A nanobody against a sensory transduction regulator from Anaerovibrio

The target was a sensory transduction regulator from Anaerovibrio, possibly a single domain of it, and the binder was a nanobody. All structures and outcomes described here were computed, and no affinity was measured.

Target sequence: MMSKKAEIFQEYLTSHNLTMFTRQDMNDQLKTSVFRSAFSVEGQNIPFIIVVDESAFSVMQVQIASSVVNDTNKAKVYEAINNWNITLKPFKYVVDTDGSLILTCCMMNPDGKMDGDQANAMMNIILNYLTKEYKNILSAVK

Starting nanobody, numbered sequentially along its chain: QVQLVESGGGLVQPGRSLRLSCAASGYTFNSFFAAWYRQAPGKQRELVASIILRHRRSYADSVKGRFTISRDNGKNTVYLQMNSLKPEDTAVYYCNVFADDYWGQGTQVTVSS

Predicted structure:
């Protein structure tokens, strides 16, 4: 069962012919819906999700590389992502608990309404960024 | 070529346990999402368990407290621990672990006395 936010976002996707998402409605208290997709950059599929629930926030997360950070390279990676994060407004790099490198973006929905135009703009900003930087990012964390 | 292989099913008596595995090969494992579905004969495929953001788990009401989803990203594997099995759990079980909607052949679970 979808939250009202997820219904609004699904309506936005449908009305704008944005067909790249698979939606999963979870059976949880916040009526969470997960919209799954991937960016295509230089022949690589880069998975991302948009998580929409009844809270005041929606979250986008992009999987840059799975399980690449370990104790050997952690200091190097943390320094690199901090330097990159200093210059970024729309999203930040995070190393997740399993050593995966991700981009995370939080979108505020204070009225319980999903802003489809802003979500779409964020996707385009991230795609453009990755088109330019993906090779460099991967090289820096090897 | 992407391959998705579900395993661990079988014929068991009510009250017993099974552990299903879902192994992905040849492709980038989606660390944000995994889910198990099941389909009984003549019924629609239904969501059984899901995990998102590595730690947020959700279950269908019919399996809550009996089934546990987990994942090992280092092995590109997702698991479903199924305890206290009932005849109504009889189905083909499928996992979904990719960004797109790719499905394997599934693994049959049959619970009967």
């Amino acid at each position: 069962m979808m939250s009202k936010k997820a219904e609004i976002f699904q309506e936005y996707l449908t009305s704008h012919n944005l067909t790249m998402f698979t939606r999963q409605d979870m059976n949880d208290q916040l009526k969470t819906s997960v919209f799954r997709s991937a960016f295509s950059v230089e022949g690589q599929n880069i998975p991302f999700i948009i998580v929409v629930d009844e809270s005041a926030f929606s979250v986008m997360q992009v999987q840059i590389a799975s399980s690449v950070v370990n104790d050997t390279n952690k200091a190097k990676v943390y320094e690199a992502i901090n330097n990159w994060n200093i210059t970024l407004k729309p999203f930040k790099y995070v190393v997740d608990t399993d050593g995966s490198l991700i981009l995370t973006c939080c979108m505020m929905n204070p009225d319980g309404k999903m802003d489809g135009d802003q979500a779409n703009a964020m996707m385009n900003i991230i795609l453009n960024y990755l088109t330019k930087e993906y090779k460099n990012i991967l090289s820096a964390v090897k | 070529q992407v391959q998705l292989v579900e395993s661990g099913g079988g014929l068991v008596q009510p009250g017993r346990s099974l552990r299903l595995s879902c192994a992905a090969s040849g492709y980038t494992f989606n660390s944000f999402f995994a889910a198990w579905y099941r389909q009984a004969p003549g019924k629609q495929r239904e969501l059984v368990a899901s995990i998102i953001l590595r730690h947020r788990r959700s279950y269908a009401d019919s399996v809550k407290g009996r089934f546990t989803i987990s994942r090992d990203n280092g092995k590109n594997t997702v698991y479903l621990q199924m305890n206290s099995l009932k005849p109504e759990d009889t189905a083909v079980y499928y996992c979904n672990v990719f960004a797109d909607d790719y499905w394997g052949q599934g693994t049959q679970v049959t619970v009967s006395s």

The starting design lay across a surface made mostly of strands. CDR1 met the target's Q61 and Q63, while CDR2 covered target M26, V34 and V51 and formed salt bridges with target D28, D53 and D96. CDR3 gathered around target R36, and the framework reached target Q24. Each trial mutated the parent sequence, meaning the best nanobody up to that point.

The first trial, N96I, replaced a CDR3 asparagine that hydrogen-bonded to target R36. In this variant, the predicted interaction was weakened, and it was set aside. The isoleucine only grazed target Q24, and binder F98 lost its backbone hydrogen bond to R36. A hydrocarbon side chain cannot accept a hydrogen bond from arginine, which probably explains the loss.

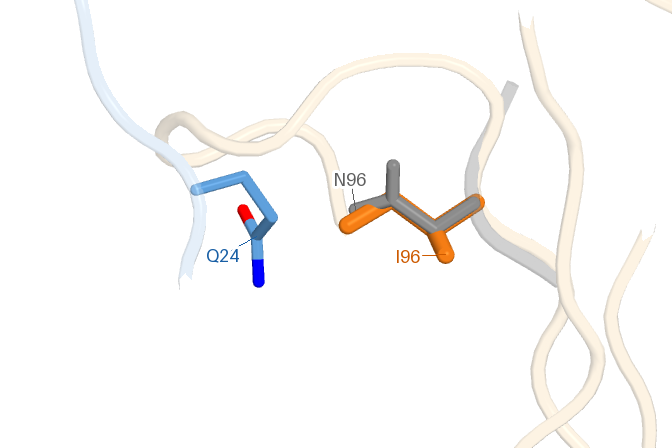
N96I near target Q24, with the old binder laid onto the new pose, the old side chain gray, the new one orange and target residues blue. Throughout, dashed lines are the polar contacts of just the one model drawn; some don't hold up in repeat predictions, and the text doesn't count them.

The next trial combined F32N in CDR1 with S58N in CDR2. The phenylalanine had rested against target I49, Q61, V62, Q63 and I102, and the serine against target M26. The variant was predicted to be a stronger binder and became the parent sequence. Binder N32 still touched I49 and Q61 and added a hydrogen bond to the Q61 backbone, while N58 made only glancing contact. An amide may suit this partly polar site better than a ring, although neither mutation was tested alone.

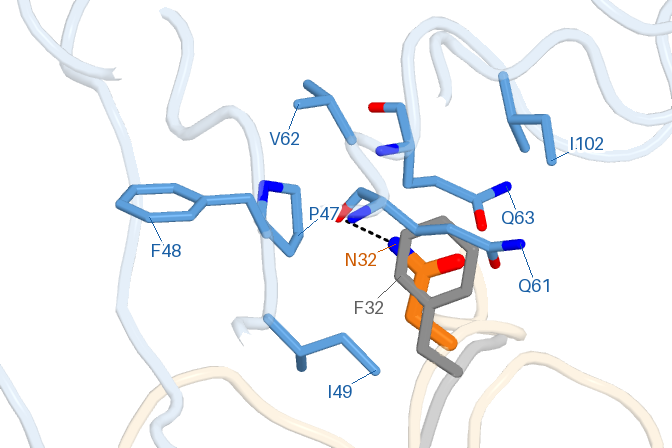
F32N among target I49, Q61, V62, Q63 and I102.

N30V and D100N followed. The CDR1 asparagine had leaned on target P47, and the CDR3 aspartate had bonded through its backbone to target R36. Predicted binding showed essentially no change, so the parent sequence stayed. Both new residues merely brushed the target, suggesting that the old contacts contributed little.

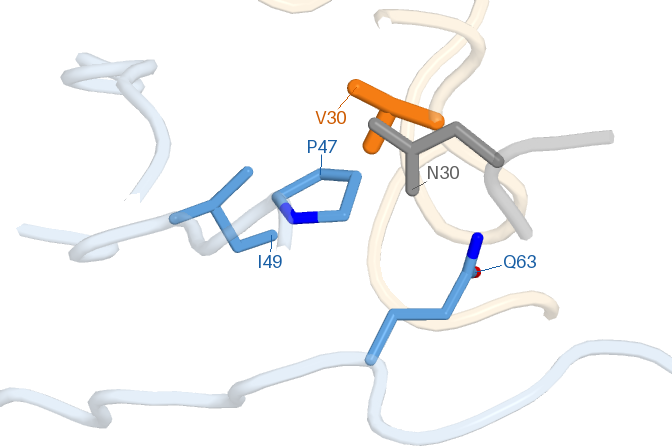
N30V beside target P47, I49 and Q63.

F33V shrank a CDR1 side chain that lay against target Q24, V34 and R36. The modelled interaction was weakened, and the mutation was dropped. Valine touched target M26 and V34 but no longer Q24 or R36, and binder S31 lost its backbone bond to target Q63. The ring's breadth was probably needed to span these residues.

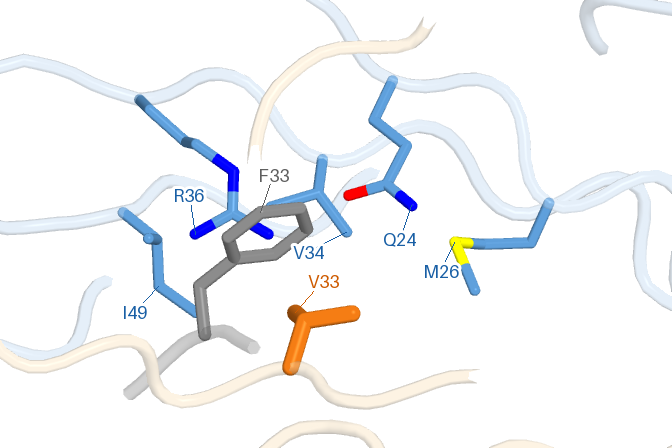
F33V with target Q24, M26, V34 and R36.

R54D reversed a charge in CDR2. The arginine had formed salt bridges with target D96 and D98, hydrogen-bonded to target S100 and lain against target Q61 and I102. The variant was predicted to be a far weaker binder and was discarded. No reliable pose emerged, plausibly because a carboxylate would both forfeit the salt bridges and be repelled by the two aspartates.

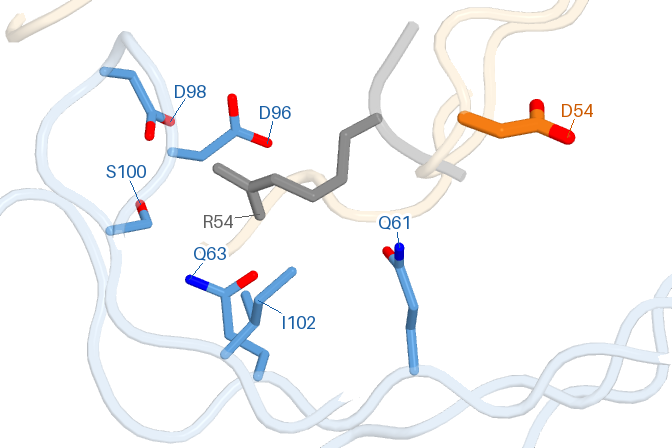
R54D laid onto the earlier pose, near target Q61, D96, D98, S100 and I102.

A99Y enlarged a CDR3 residue that had scarcely reached target T22, R36, S37 and A38. The prediction was an improvement on the parent sequence, and the tyrosine was carried forward. It settled against target S37, A38, N45 and P47 and hydrogen-bonded to N45. A large ring with a polar tip apparently made use of surface that alanine had left uncovered.

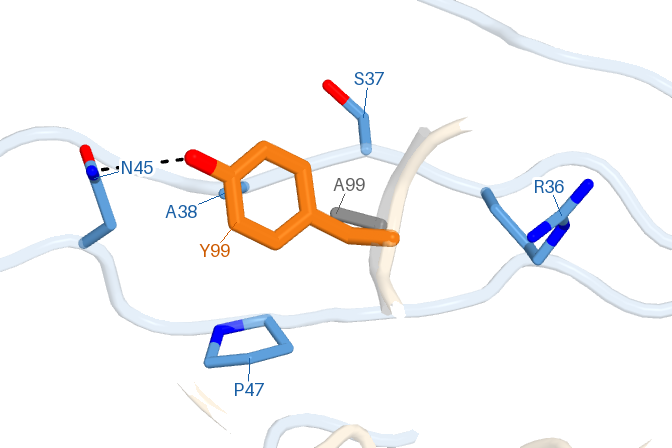
A99Y beside target S37, A38, N45 and P47.

F33V was then paired with D100N, altering the ring over target Q24, V34 and R36 and the residue whose backbone bonded to R36. The predicted interaction was greatly weakened, and neither mutation was kept. The pose shifted, binder N100 found no steady partner, and binder S31 and N32 lost their hydrogen bonds to target Q63 and Q61. The valine is the likelier cause given its earlier result, but the pair cannot be separated here.

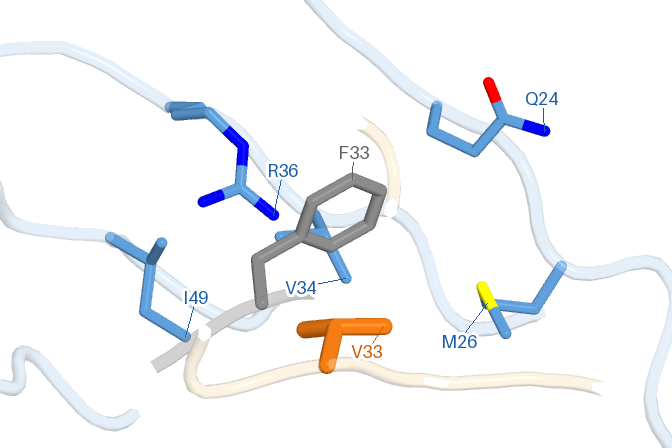
F33V near target Q24, M26, V34 and R36.

F98G removed a CDR3 ring from a residue whose contact with target R36 was a backbone hydrogen bond. This made a weaker binder in the model and was not retained. That bond survived, yet CDR1 and CDR2 lost contacts with target Q63, V59 and Q61. Local contacts do not explain the result; the ring may support the binder's own loops, or glycine may make CDR3 too flexible.

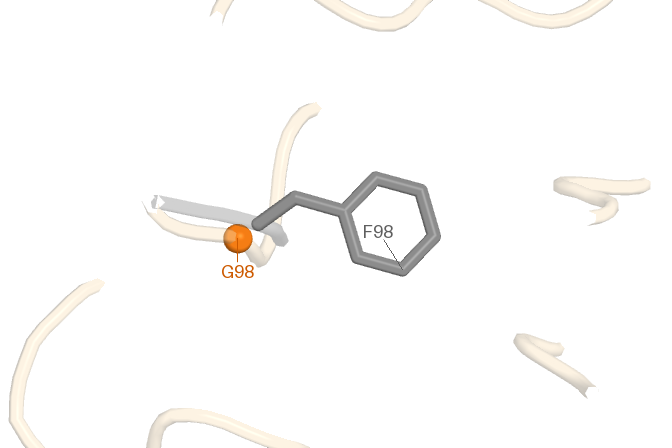
F98G, with no target residue close enough to be drawn.

Another trial joined F33V and F98G, at two positions that both contacted target R36. The prediction was a large regression, leaving the parent sequence in place. Glycine kept the backbone bond, but the pose moved and binder S31 lost both hydrogen bonds to target Q63. Each mutation had been unfavorable alone, and their costs seemed to accumulate.

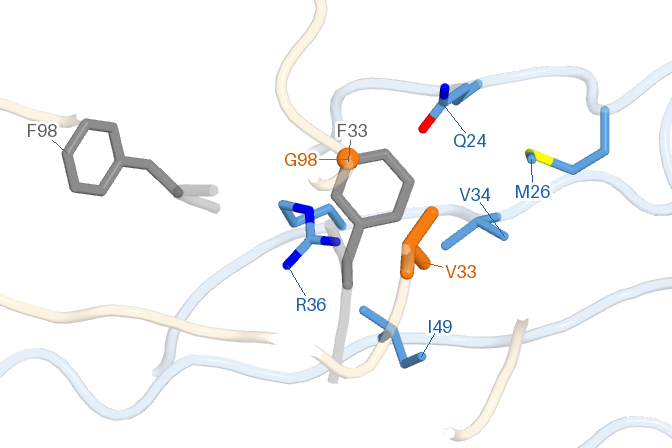
F33V and F98G, with target Q24, M26, V34 and R36.

F98G was next combined with H55D, which replaced a CDR2 histidine that touched and hydrogen-bonded to target D96. The computed interaction was greatly weakened, and the pair was rejected. Binder D55 had no lasting contact, and neighboring R54 lost its salt bridge to target D98. The drop exceeded that for F98G alone, suggesting that an acid was poorly suited to this acidic patch.

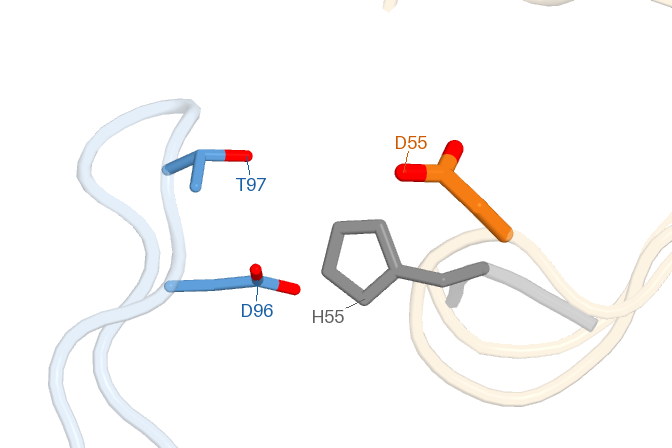
H55D near target D96 and T97.

T28D and I52R introduced two charges. The CDR1 threonine had lightly touched target N45 and P47, and the CDR2 isoleucine had rested on target V34. The variant was expected to bind far more weakly and went no further. It had no dependable pose. Forcing arginine against a hydrophobic patch is a plausible cause, though the aspartate may have contributed.

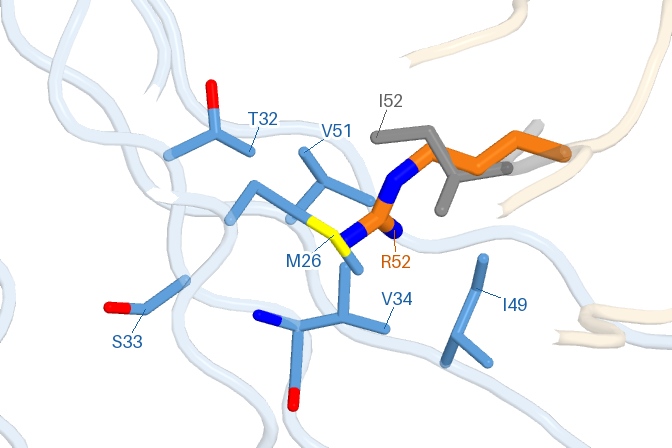
I52R laid onto the earlier pose, near target M26, T32, V34, I49 and V51.

H55Y with Y99L changed the histidine bonded to target D96 and the tyrosine bonded to target N45. Predicted binding fell far below that of the parent sequence, which was retained. Binder Y55 made no consistent contact, and L99 touched only target S37. Both hydrogen bonds were gone, and either loss could have mattered.

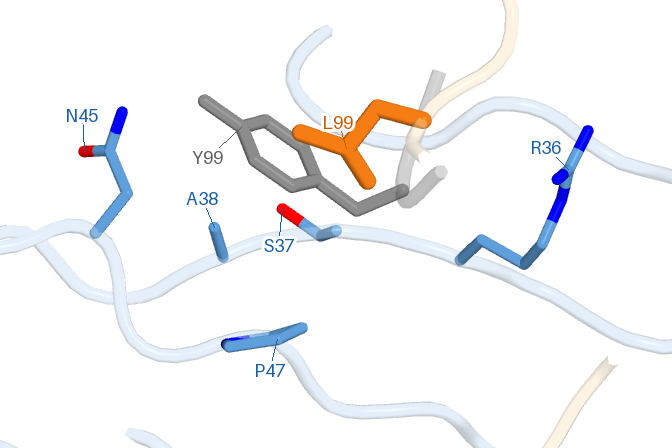
Y99L beside target S37, A38, N45 and P47.

N58G removed a CDR2 side chain that only skimmed target M26 and D28. The predicted interaction was roughly preserved, and the parent sequence stood. Glycine still grazed M26, while contacts elsewhere were both gained and lost. The asparagine side chain seemed to have been adding little.

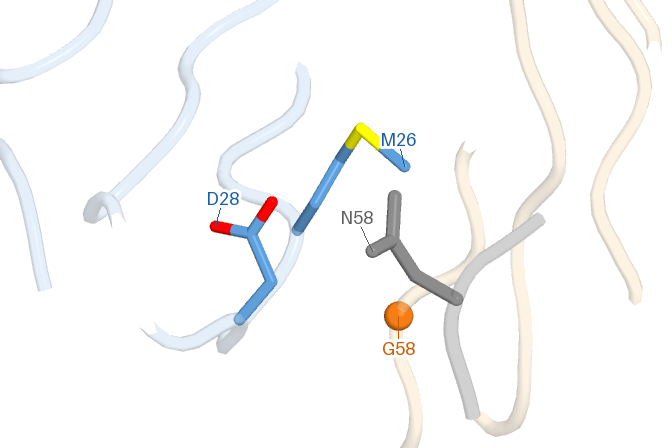
N58G near target M26 and D28.

F33V and H55Y together replaced the ring over target Q24, V34 and R36 and the histidine at target D96. The variant was a far weaker binder by prediction and was abandoned. The pose shifted, with both new residues making only marginal contact. This agreed with earlier losses involving these positions, without showing each one's share.

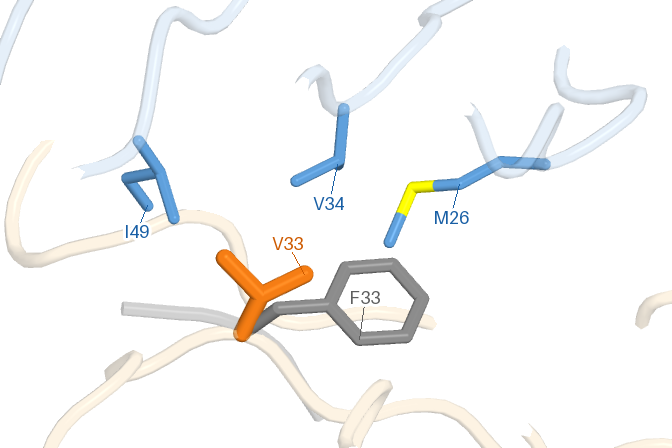
F33V near target M26, V34 and I49, with the old binder laid onto the new pose.

F29K and N30Y altered adjacent CDR1 residues, the first bonded through its backbone to target Q63 and the second resting on target P47. The prediction was a regression, and neither was adopted. Lysine now lay against P47, tyrosine made little contact, and the hydrogen bonds from binder positions 29 and 31 to Q63 disappeared. The loop had probably been nudged out of alignment.

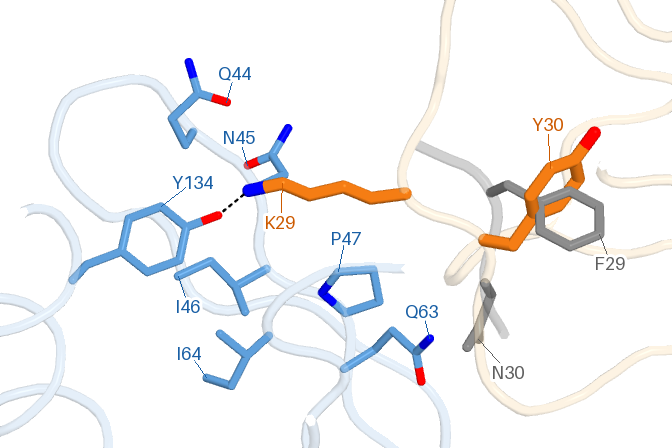
F29K and N30Y near target N45, P47, Q63 and Y134.

F29I came with R56K. Besides the phenylalanine bonded to target Q63, this changed a CDR2 arginine that bridged target D28 and D53 and hydrogen-bonded to target T32. The modelled interaction was greatly weakened, and the parent sequence remained. Lysine kept D28 and T32 but missed D53, isoleucine had no steady contact, and binder N32 lost hold of target Q61. Disturbance of CDR1 and the lost salt bridge were both possible causes.

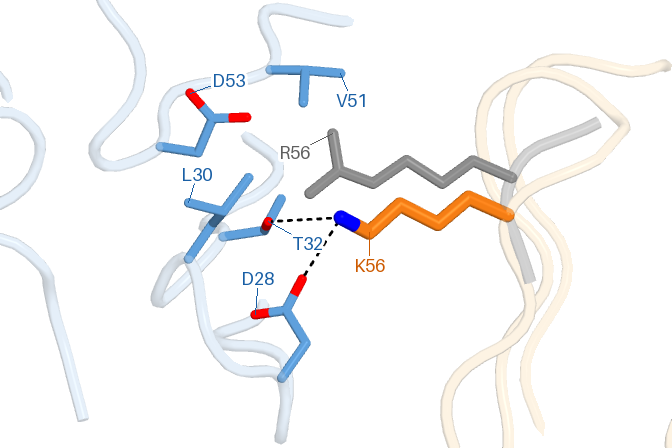
R56K among target D28, T32 and D53.

N58L was paired with D100N. The asparagine had skimmed target M26 and D28, and the aspartate's backbone had bonded to target R36. The variant was predicted to be a stronger binder and became the parent sequence. Leucine lay against M26 and D28, and binder N100 kept the backbone bond. Better hydrophobic contact with the methionine is a reasonable explanation, though leucine was never tested alone.

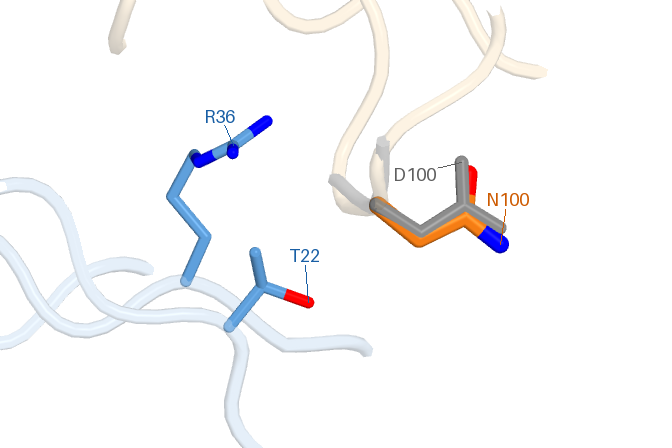
D100N near target T22 and R36.

That variant was the best overall. Carrying F32N, S58L, A99Y and D100N relative to the start, it had a confidently modelled interface and far better predicted binding.

Final nanobody: QVQLVESGGGLVQPGRSLRLSCAASGYTFNSNFAAWYRQAPGKQRELVASIILRHRRLYADSVKGRFTISRDNGKNTVYLQMNSLKPEDTAVYYCNVFYNDYWGQGTQVTVSS

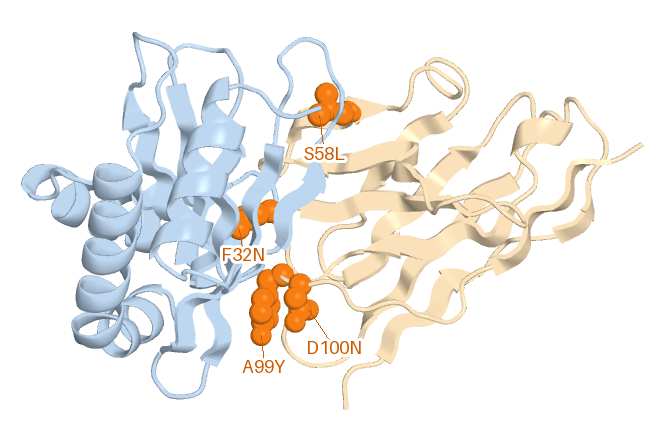
The final complex, with the target pale blue, the binder pale orange and the side chains that differ from the start as orange spheres.

The predictions favor a binder that meets the target's acidic D96 and D98 with arginine at position 54 and, less certainly, histidine at 55. Around target R36, they favor a broad ring at binder position 33 and a hydrogen-bond acceptor at 96. They also favor tyrosine at 99, reaching target N45, and retention of phenylalanine at 98. Evidence from paired mutations supports keeping binder F29 and S31 aligned with target Q63, asparagine at 32 against target Q61, hydrophobic residues at 52 and 58 over target V34 and M26, and arginine at 56 near target D28. Binder positions 30, 58 and 100 appeared to tolerate some change. The predictions argue against acids facing the target's aspartates, against shrinking the rings at 33 and 98, and, more tentatively, against a charge on the hydrophobic patch at target V34.